# A minibinder against an archaeal glycosyl transferase domain

The starting design is a 65-residue minibinder with two strands and two helices. It rests mainly through its first strand and second helix on its target, a glycosyl transferase family 1 domain-containing protein from a Thermoproteota archaeon.

Target sequence: MLAIVGSLVPVRRPTLALRTALSVRGAVALVVGGGPLEGSLKRLAAELSARDRVVFAGRVAHDRIPLFFRAADLSIHTPKFEGFGLSILESMAAGTPPAATPVGAIPDLVSDRETGVFIPEDPARAGEVIGELLSDRETLREMGERCVSVATSRSWLDVAEALLRAYREGCCSGG

Starting design: WRVRMEVPDPKTGEEHVIRVEAPTAEDALRELLAEARRLAGETGNENLEFLAEDLERMLELIARQ

In silico complex, binder last:
């Protein structure tokens, strides 16, 4: 099972994430969230004859998000803009390795092939990366354990401080 | 903490700037949240709305630890 968690809006590119998930033969996509692209995602699943392989959970309470990550073998993240990467961090804390495009803060949060995997933007090539990892259940389990270990080694405040440091104002602002 | 974020508007491509100054990381997060909400209301920039959601969730997680 592959989790896609977040608002279904263009900047998060949930259509790309769903195409990626469905490129993995036999995989089930768990889509958590709502937004203007929900109808487009449902149409895509139908066009690919994959409606039986997609679960649309809708918007869920914030405190239930970890349950949806825990239900998945990997989470998929293909955003165009990522300011803080909270969904990546939540997936890791739940023990679910992220499969993510390495944009914005993501390379600072994920260690490729250790606490997740970097995927290309092309869905078919991303699906090959994901499918290979899914076939190696021991590696997945070990990766998930490393995710939890990393997530519990620092407080959420420590993580927030590290992210804020990336946005610390430089000399050009004056002051 | 003195923090500046440039947040692109997905509809226009314009970057909207949030700048905050606060004595602690937690206060900086609260100020960023307040500014993201204010600017989202003024501009309709959806990325500011999503940033505000992430900041609110981060603050909740910090409070539970």
């Amino acid at each position: 099972m592959l989790a896609i968690v977040g608002s279904l809006v263009p900047v998060r590119r949930p259509t790309l994430a769903l195409r990626t998930a469905l490129s993995v033969r036999g995989a089930v996509a768990l889509v958590v969230g709502g937004g203007p692209l929900e109808g487009s995602l449902k149409r895509l699943a139908a066009e690919l004859s994959a409606r039986d392989r997609v679960v649309f959970a809708g918007r869920v309470a914030h405190d239930r998000i970890p349950l949806f990550f825990r239900a998945a073998d990997l989470s998929i993240h293909t955003p165009k803009f990522e300011g803080f990467g909270l969904s990546i961090l939540e997936s890791m804390a739940a023990g679910t390795p992220p499969a993510a495009t390495p944009v914005g803060a993501i390379p600072d949060l994920v260690s490729d092939r250790e606490t997740g995997v970097f995927i290309p933007e092309d869905p078919a090539r991303a699906g090959e990366v994901i499918g290979e990892l899914l076939s190696d259940r021991e590696t997945l389990r070990e990766m998930g354990e490393r995710c939890v270990s990393v997530a519990t080694s620092r407080s959420w405040l420590d993580v927030a401080e590290a992210l804020l440091r990336a946005y610390r104002e430089g000399c050009c602002s004056g002051g | 903490w003195r923090v500046r974020m440039e947040v692109p508007d997905p509809k226009t491509g314009e970057e909207h700037v949030i700048r905050v100054e606060a004595p602690t990381a937690e206060d900086a997060l609260r100020e960023l949240l307040a500014e993201a909400r204010r600017l989202a209301g003024e501009t309709g920039n959806e990325n500011l709305e999503f940033l505000a959601e992430d900041l609110e969730r981060m603050l909740e997680l910090i409070a539970r630890q």

Binder R2 and R4 form backbone hydrogen bonds with target E169 and Y167. Along the same strand, W1 and V3 lie against target L164, M5 against target F84 and Y167, and V7 and P8 against target F81. The second helix runs from target V11, past L86, to W156.

Every structure and binding outcome here comes from prediction, not measurement. Each round makes substitutions in the reference, the best binder so far.

## The helices and neighboring strands

Does R19H/F50Y/M58I make this a better binder? No, it is predicted to be a worse one, and the starting design remains the reference. Binder H19 has a hydrogen bond to target E169 where arginine had a salt bridge. F50 packed against target V9 and V11, whereas Y50 only grazes V11 and R12. I58 still meets target W156 and A160. The lost charge pair or looser packing could be responsible, but their effects cannot be separated.

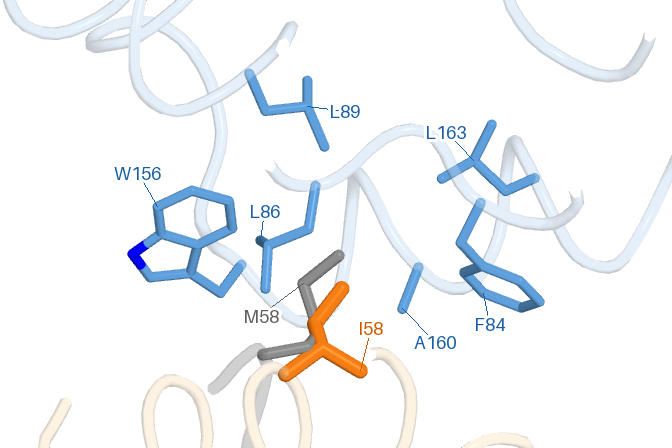
M58I near target W156 and A160, with the old side chain gray, the new one orange and target residues blue. Throughout, dashed lines are the polar contacts of just the one model drawn; the discussion ignores those that don't recur across predictions.

Could E46G weaken the interaction with the target? Unlikely; it is predicted to strengthen it, and this design becomes the reference. Binder E46, in the second helix, had no stable contact, and glycine only brushes target V11. Nearby, however, binder F50 trades target V9 for R12, and binder E53 gains a salt bridge to that arginine. Removing the glutamate may let the helix settle more favorably.

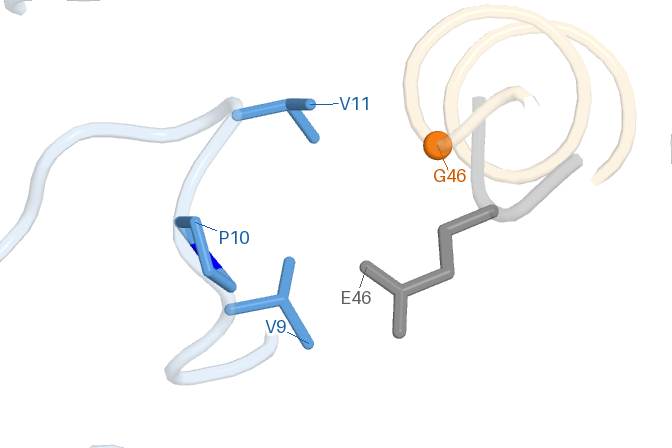
E46G beside target V9, P10 and V11.

True or false: L29A would boost affinity. False; predicted affinity goes down, so leucine stays. From the first helix, binder L29 reached target F84 and L164, while alanine scarcely reaches L164. Binder V3 also loses target L164, although binder I62 picks up target A160. The shorter side chain probably leaves a gap in a hydrophobic cluster.

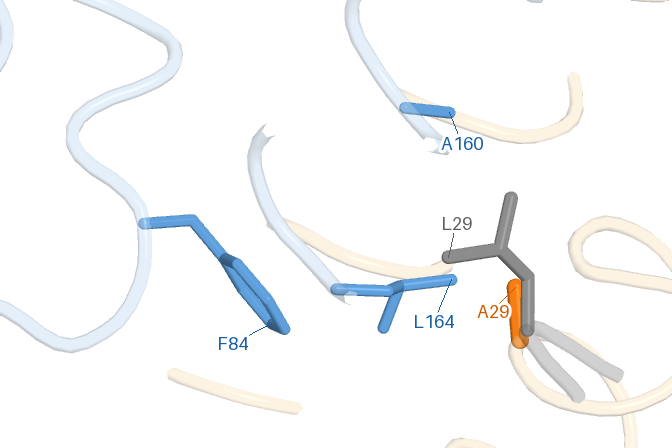
L29A with target F84, A160 and L164.

Suppose V7A/L32A/L51F is introduced: what happens to binding? Predicted binding decreases sharply, and the set is discarded. Binder A7 loses target F81, and A32 loses a light touch on target L164. L51 packed against target F84, but the larger F51 only skims F84 and Y167. Binder P8 and N47 also leave target F81, and binder P10 leaves target V11. Together, the changes in size seem to upset the fit across this patch.

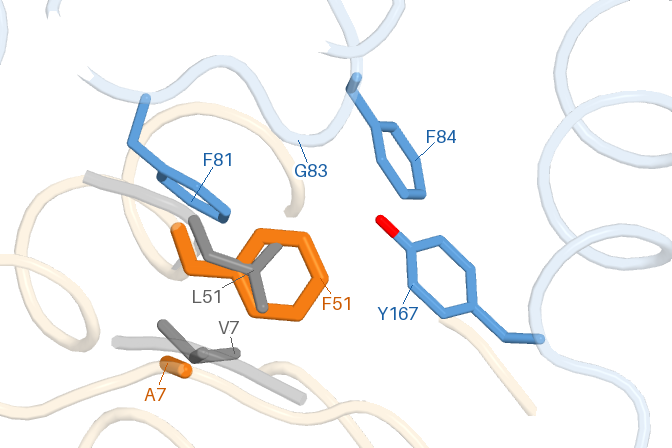
L51F and V7A near target F81, F84 and Y167.

## Around target V11, R12 and F81

Is F50T a neutral change for binding? Yes, it is predicted to be about neutral, and the reference keeps F50. Threonine gives up target V11 but still lies against target R12. The aromatic ring apparently contributes less than its place in the interface suggests.

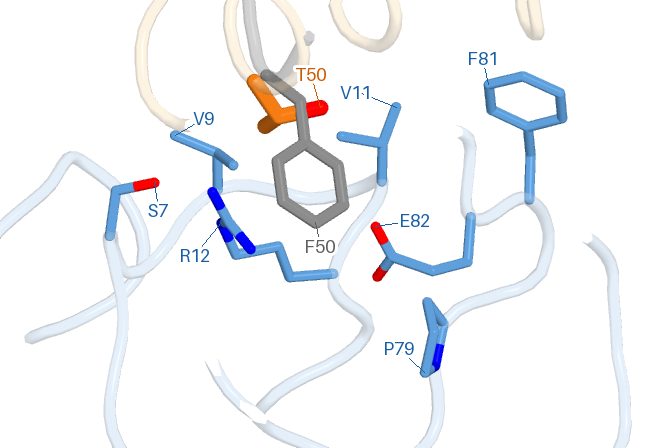
F50T near target V11, R12 and F81.

Does M5S/F50Y/E53T make the binder hold its target better? No, it is predicted to bind far worse, and the reference stands. Binder M5 packed against target F84 and Y167, while the small, polar serine makes only glancing contact with Y167. Y50 keeps target V11 and R12, but T53 loses the salt bridge. Binder P10 and N47 lose target V11, and binder D54 no longer packs against target L86. Removing hydrophobic bulk beside aromatic rings is a plausible cause, though this round does not isolate it.

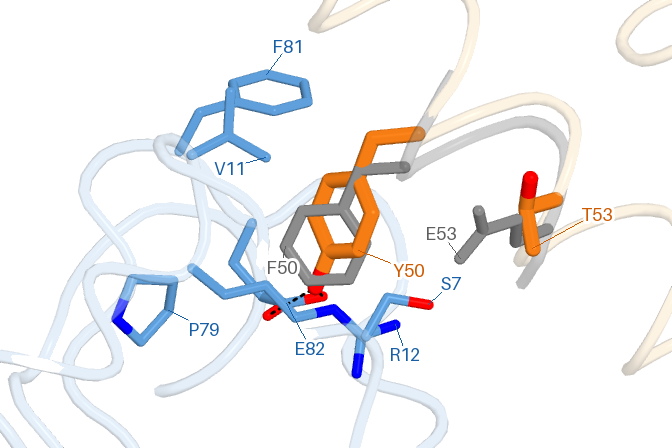
F50Y and E53T near target S7, V11 and R12.

Does E6D/V7N/A28V make a better binder? No, the prediction is a much worse one, so none of it is kept. Binder E6 brushed target F81 and V7 packed against it; neither replacement holds a contact. V28 meets target L164 more fully than alanine did, but binder V3 loses that leucine. Binder P8 and P10 lose target F81 and V11, respectively. Both sets that replace V7 fare badly, suggesting that target F81 needs a sizable nonpolar partner, although each includes other substitutions.

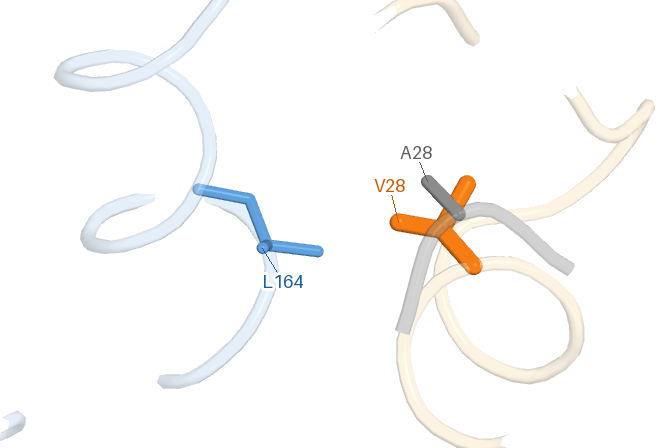
A28V beside target L164.

## The first helix and the end near target W156

Could G41A weaken the interaction? Unlikely; predicted binding stays similar, and the reference is unchanged. Neither residue at this first-helix position has a lasting target contact. Alanine generally suits helices better than glycine, but that brings no evident benefit here.

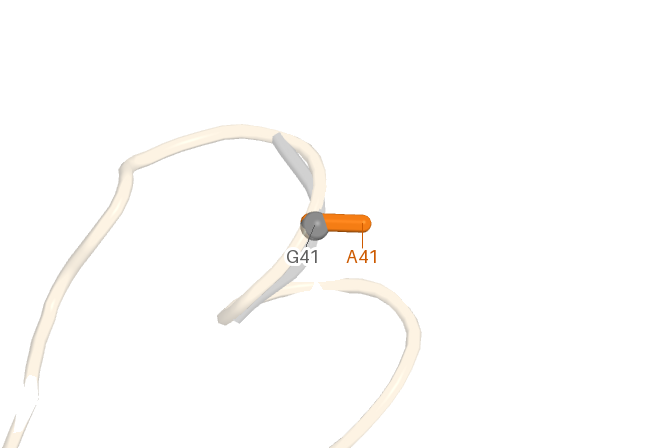
G41A, with no target residue close enough to draw.

True or false: E53T/L61V/I62F would raise affinity. False; computed affinity falls steeply, and the set is dropped. Binder T53 loses the salt bridge to target R12. V61 and F62 both keep target W156, but lose target L86 and L157, respectively. Binder Q65 also loses its packing against target S155 and W156 and its hydrogen bond to the W156 backbone. Positions 61 and 62 remain hydrophobic, so their shape may matter for seating the helix end.

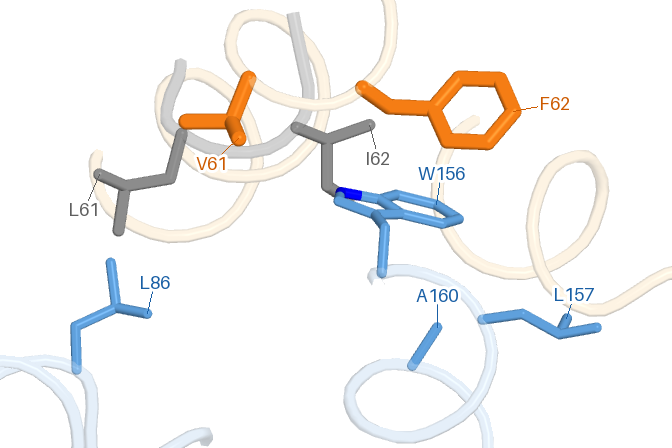
I62F and L61V among target L86, W156, L157 and A160.

What happens to binding with R37E? It is expected to stay put, and the reference retains R37. Neither side chain engages the target steadily from this site in the first helix, which probably explains why a full charge reversal is tolerated.

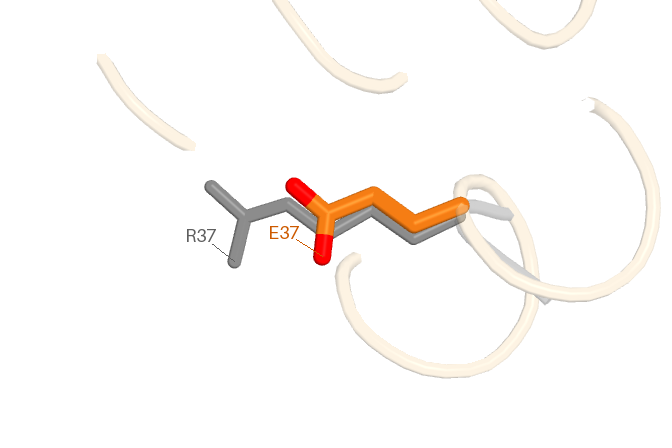
R37E, with no target residue near enough to show.

Is F50L/I62V/Q65K neutral for binding? No, it is predicted to be strongly detrimental and is not kept. Binder L50 retains target V11 and R12 and adds V9, while binder V62 retains target W156 and L157. K65, however, loses glutamine's packing and its hydrogen bond to the target W156 backbone. Binder E53 also loses its salt bridge. The detached end is a reasonable suspect, but the other substitutions may contribute.

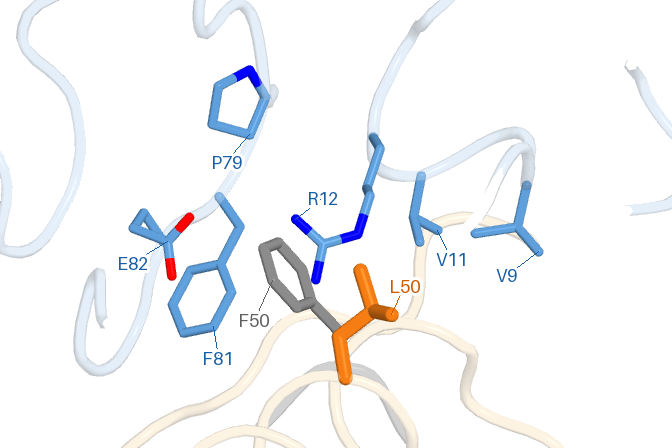
F50L near target V9, V11 and R12.

## Along the second helix

Does N47A help the binder bind? No, modelled binding stays about the same, and N47 remains. Alanine keeps target V11 but loses target F81. The salt bridge between binder E53 and target R12 disappears too, so losing that bridge is unlikely to explain the earlier large declines by itself.

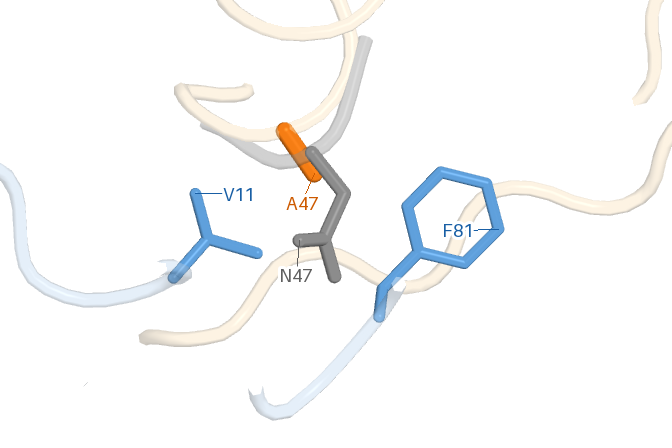
N47A beside target V11 and F81.

Does R57A make this a better binder? No, it is predicted to be much the same, and the reference holds. Binder R57 lay against target H62 and L86 and formed a salt bridge with target E90. Alanine just grazes H62 and L86. The contacts do not explain why this costs so little, though salt bridges often barely repay the cost of shedding water.

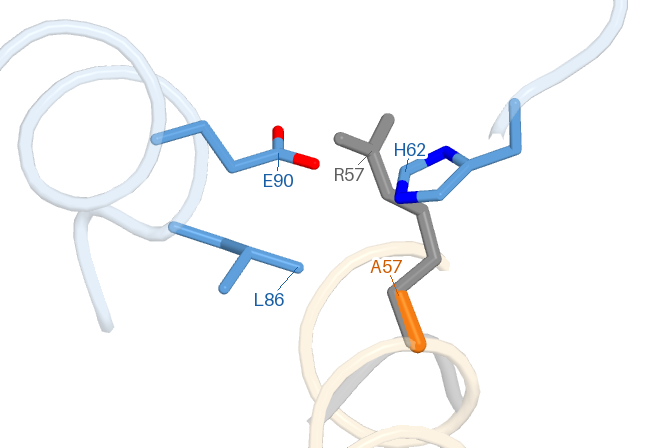
R57A with target H62, L86 and E90.

Could F50A weaken the interaction? Unlikely; it is expected to stay similar, leaving the reference as it is. Packing against target V11 and R12 dwindles to a light touch. Together with F50T, this suggests that binder position 50 does not need a large side chain.

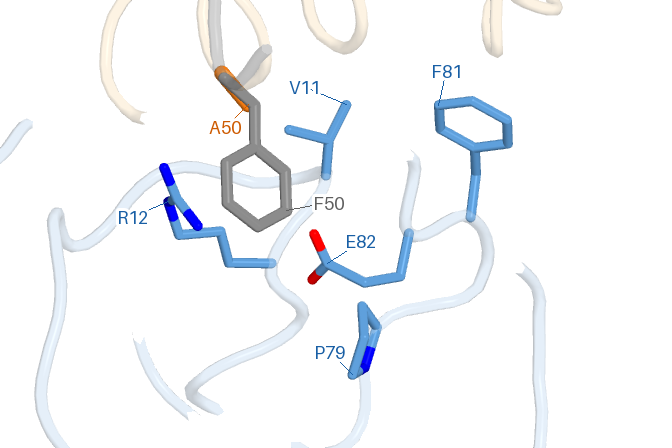
F50A near target V11, R12 and F81.

## From target F84 to W156

True or false: M5I/G41A/L51I would boost affinity. True, predicted affinity goes up, and all three substitutions join E46G in the new reference. Binder I5 keeps methionine's contacts with target F84 and Y167. I51 retains target F84 and adds F81, while binder L29 loses target F84. A41 still has no stable contact. Since G41A alone was neutral, the gain plausibly involves one or both isoleucines, whose branched shapes may fit these rings better. A joint effect with A41 remains possible.

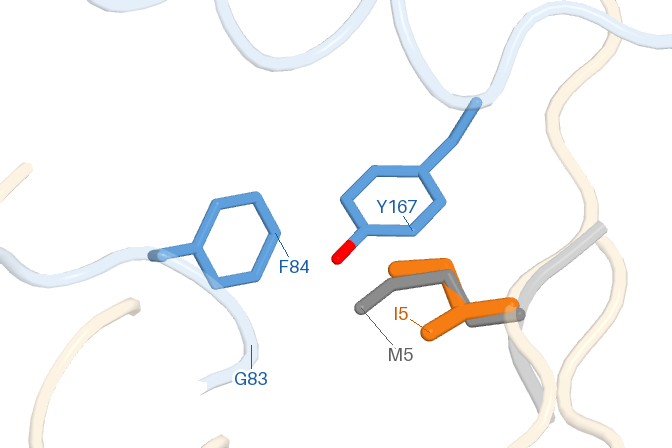
M5I near target G83, F84 and Y167.

If D54W is introduced, what happens to binding? Predicted binding decreases greatly, so aspartate stays. Binder D54 sat near the like charge of target E82, but packed against target F84 and L86 and hydrogen-bonded to the L86 backbone. Tryptophan removes the repulsion, keeps that packing and adds target L163, yet loses the hydrogen bond. Binder V7 and P8 also lose target F81, and binder P10 loses target V11. The bulky ring probably sacrifices a useful polar anchor and displaces the neighboring patch.

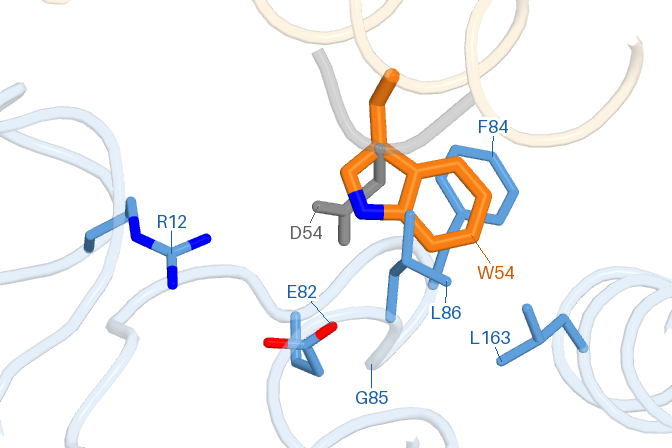
D54W among target E82, F84, L86 and L163.

Is L61F/R64K/Q65V a neutral change? No, it is predicted to be highly detrimental, and the reference stands. Binder F61 keeps target L86, E90 and W156, while K64 loses faint contacts with target H62 and D63. V65 leaves target S155 and W156, and its side chain cannot make glutamine's hydrogen bond. Binder E53 and R57 also lose hydrogen bonds to target S7 and the H62 backbone, respectively. A detached position 65 again accompanies a large decline, without being isolated as the cause.

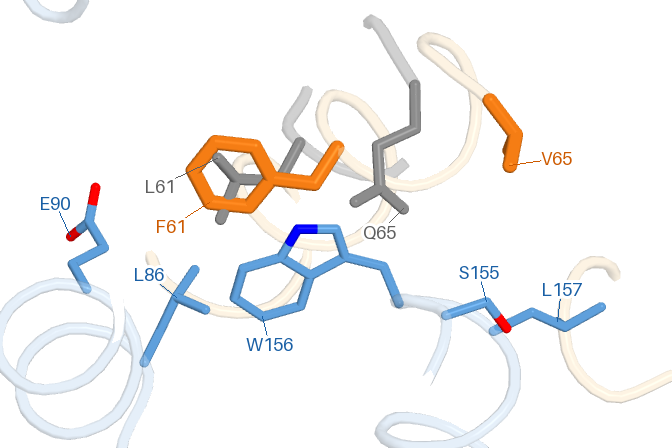
L61F and Q65V near target L86, E90, S155 and W156.

## The whole interface

The best design carries M5I/G41A/E46G/L51I. It is predicted to bind far better than the start, and its interface is modelled with confidence.

Final design: WRVRIEVPDPKTGEEHVIRVEAPTAEDALRELLAEARRLAAETGNGNLEFIAEDLERMLELIARQ

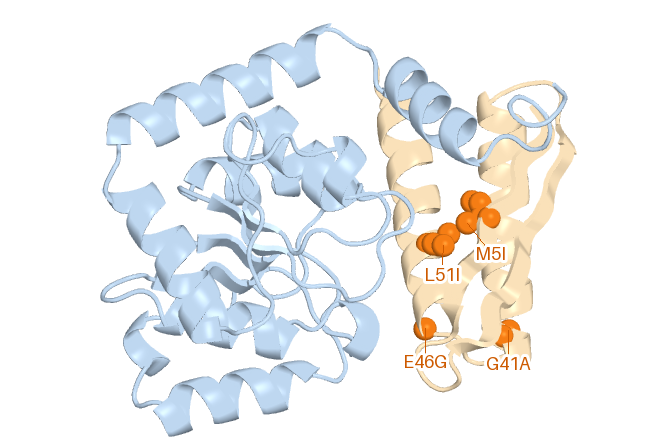
The final complex, with the target pale blue, the binder pale orange and side chains that differ from the start as orange spheres.

The predictions favor a binder that pairs its first strand with target Y167 and E169 and fits medium-sized hydrophobic side chains around target F81, F84, L164 and Y167. Binder I5, V7, L29 and I51 fill that role, with L29 the only one tested alone. Glycine is favored over glutamate at binder position 46.

Farther along, the favored design keeps a compact hydrogen-bond acceptor at 54 for the target L86 backbone, aliphatic L61 and I62 against target W156, and Q65 bonded to that tryptophan's backbone. Support for the last three comes only from combined substitutions. Binder positions 37, 41, 47, 50 and 57 tolerate the single changes tried.

The predictions argue against shrinking the central hydrophobic residues or making them polar, placing a bulky ring at 54, and making changes that release the binder's end from target W156.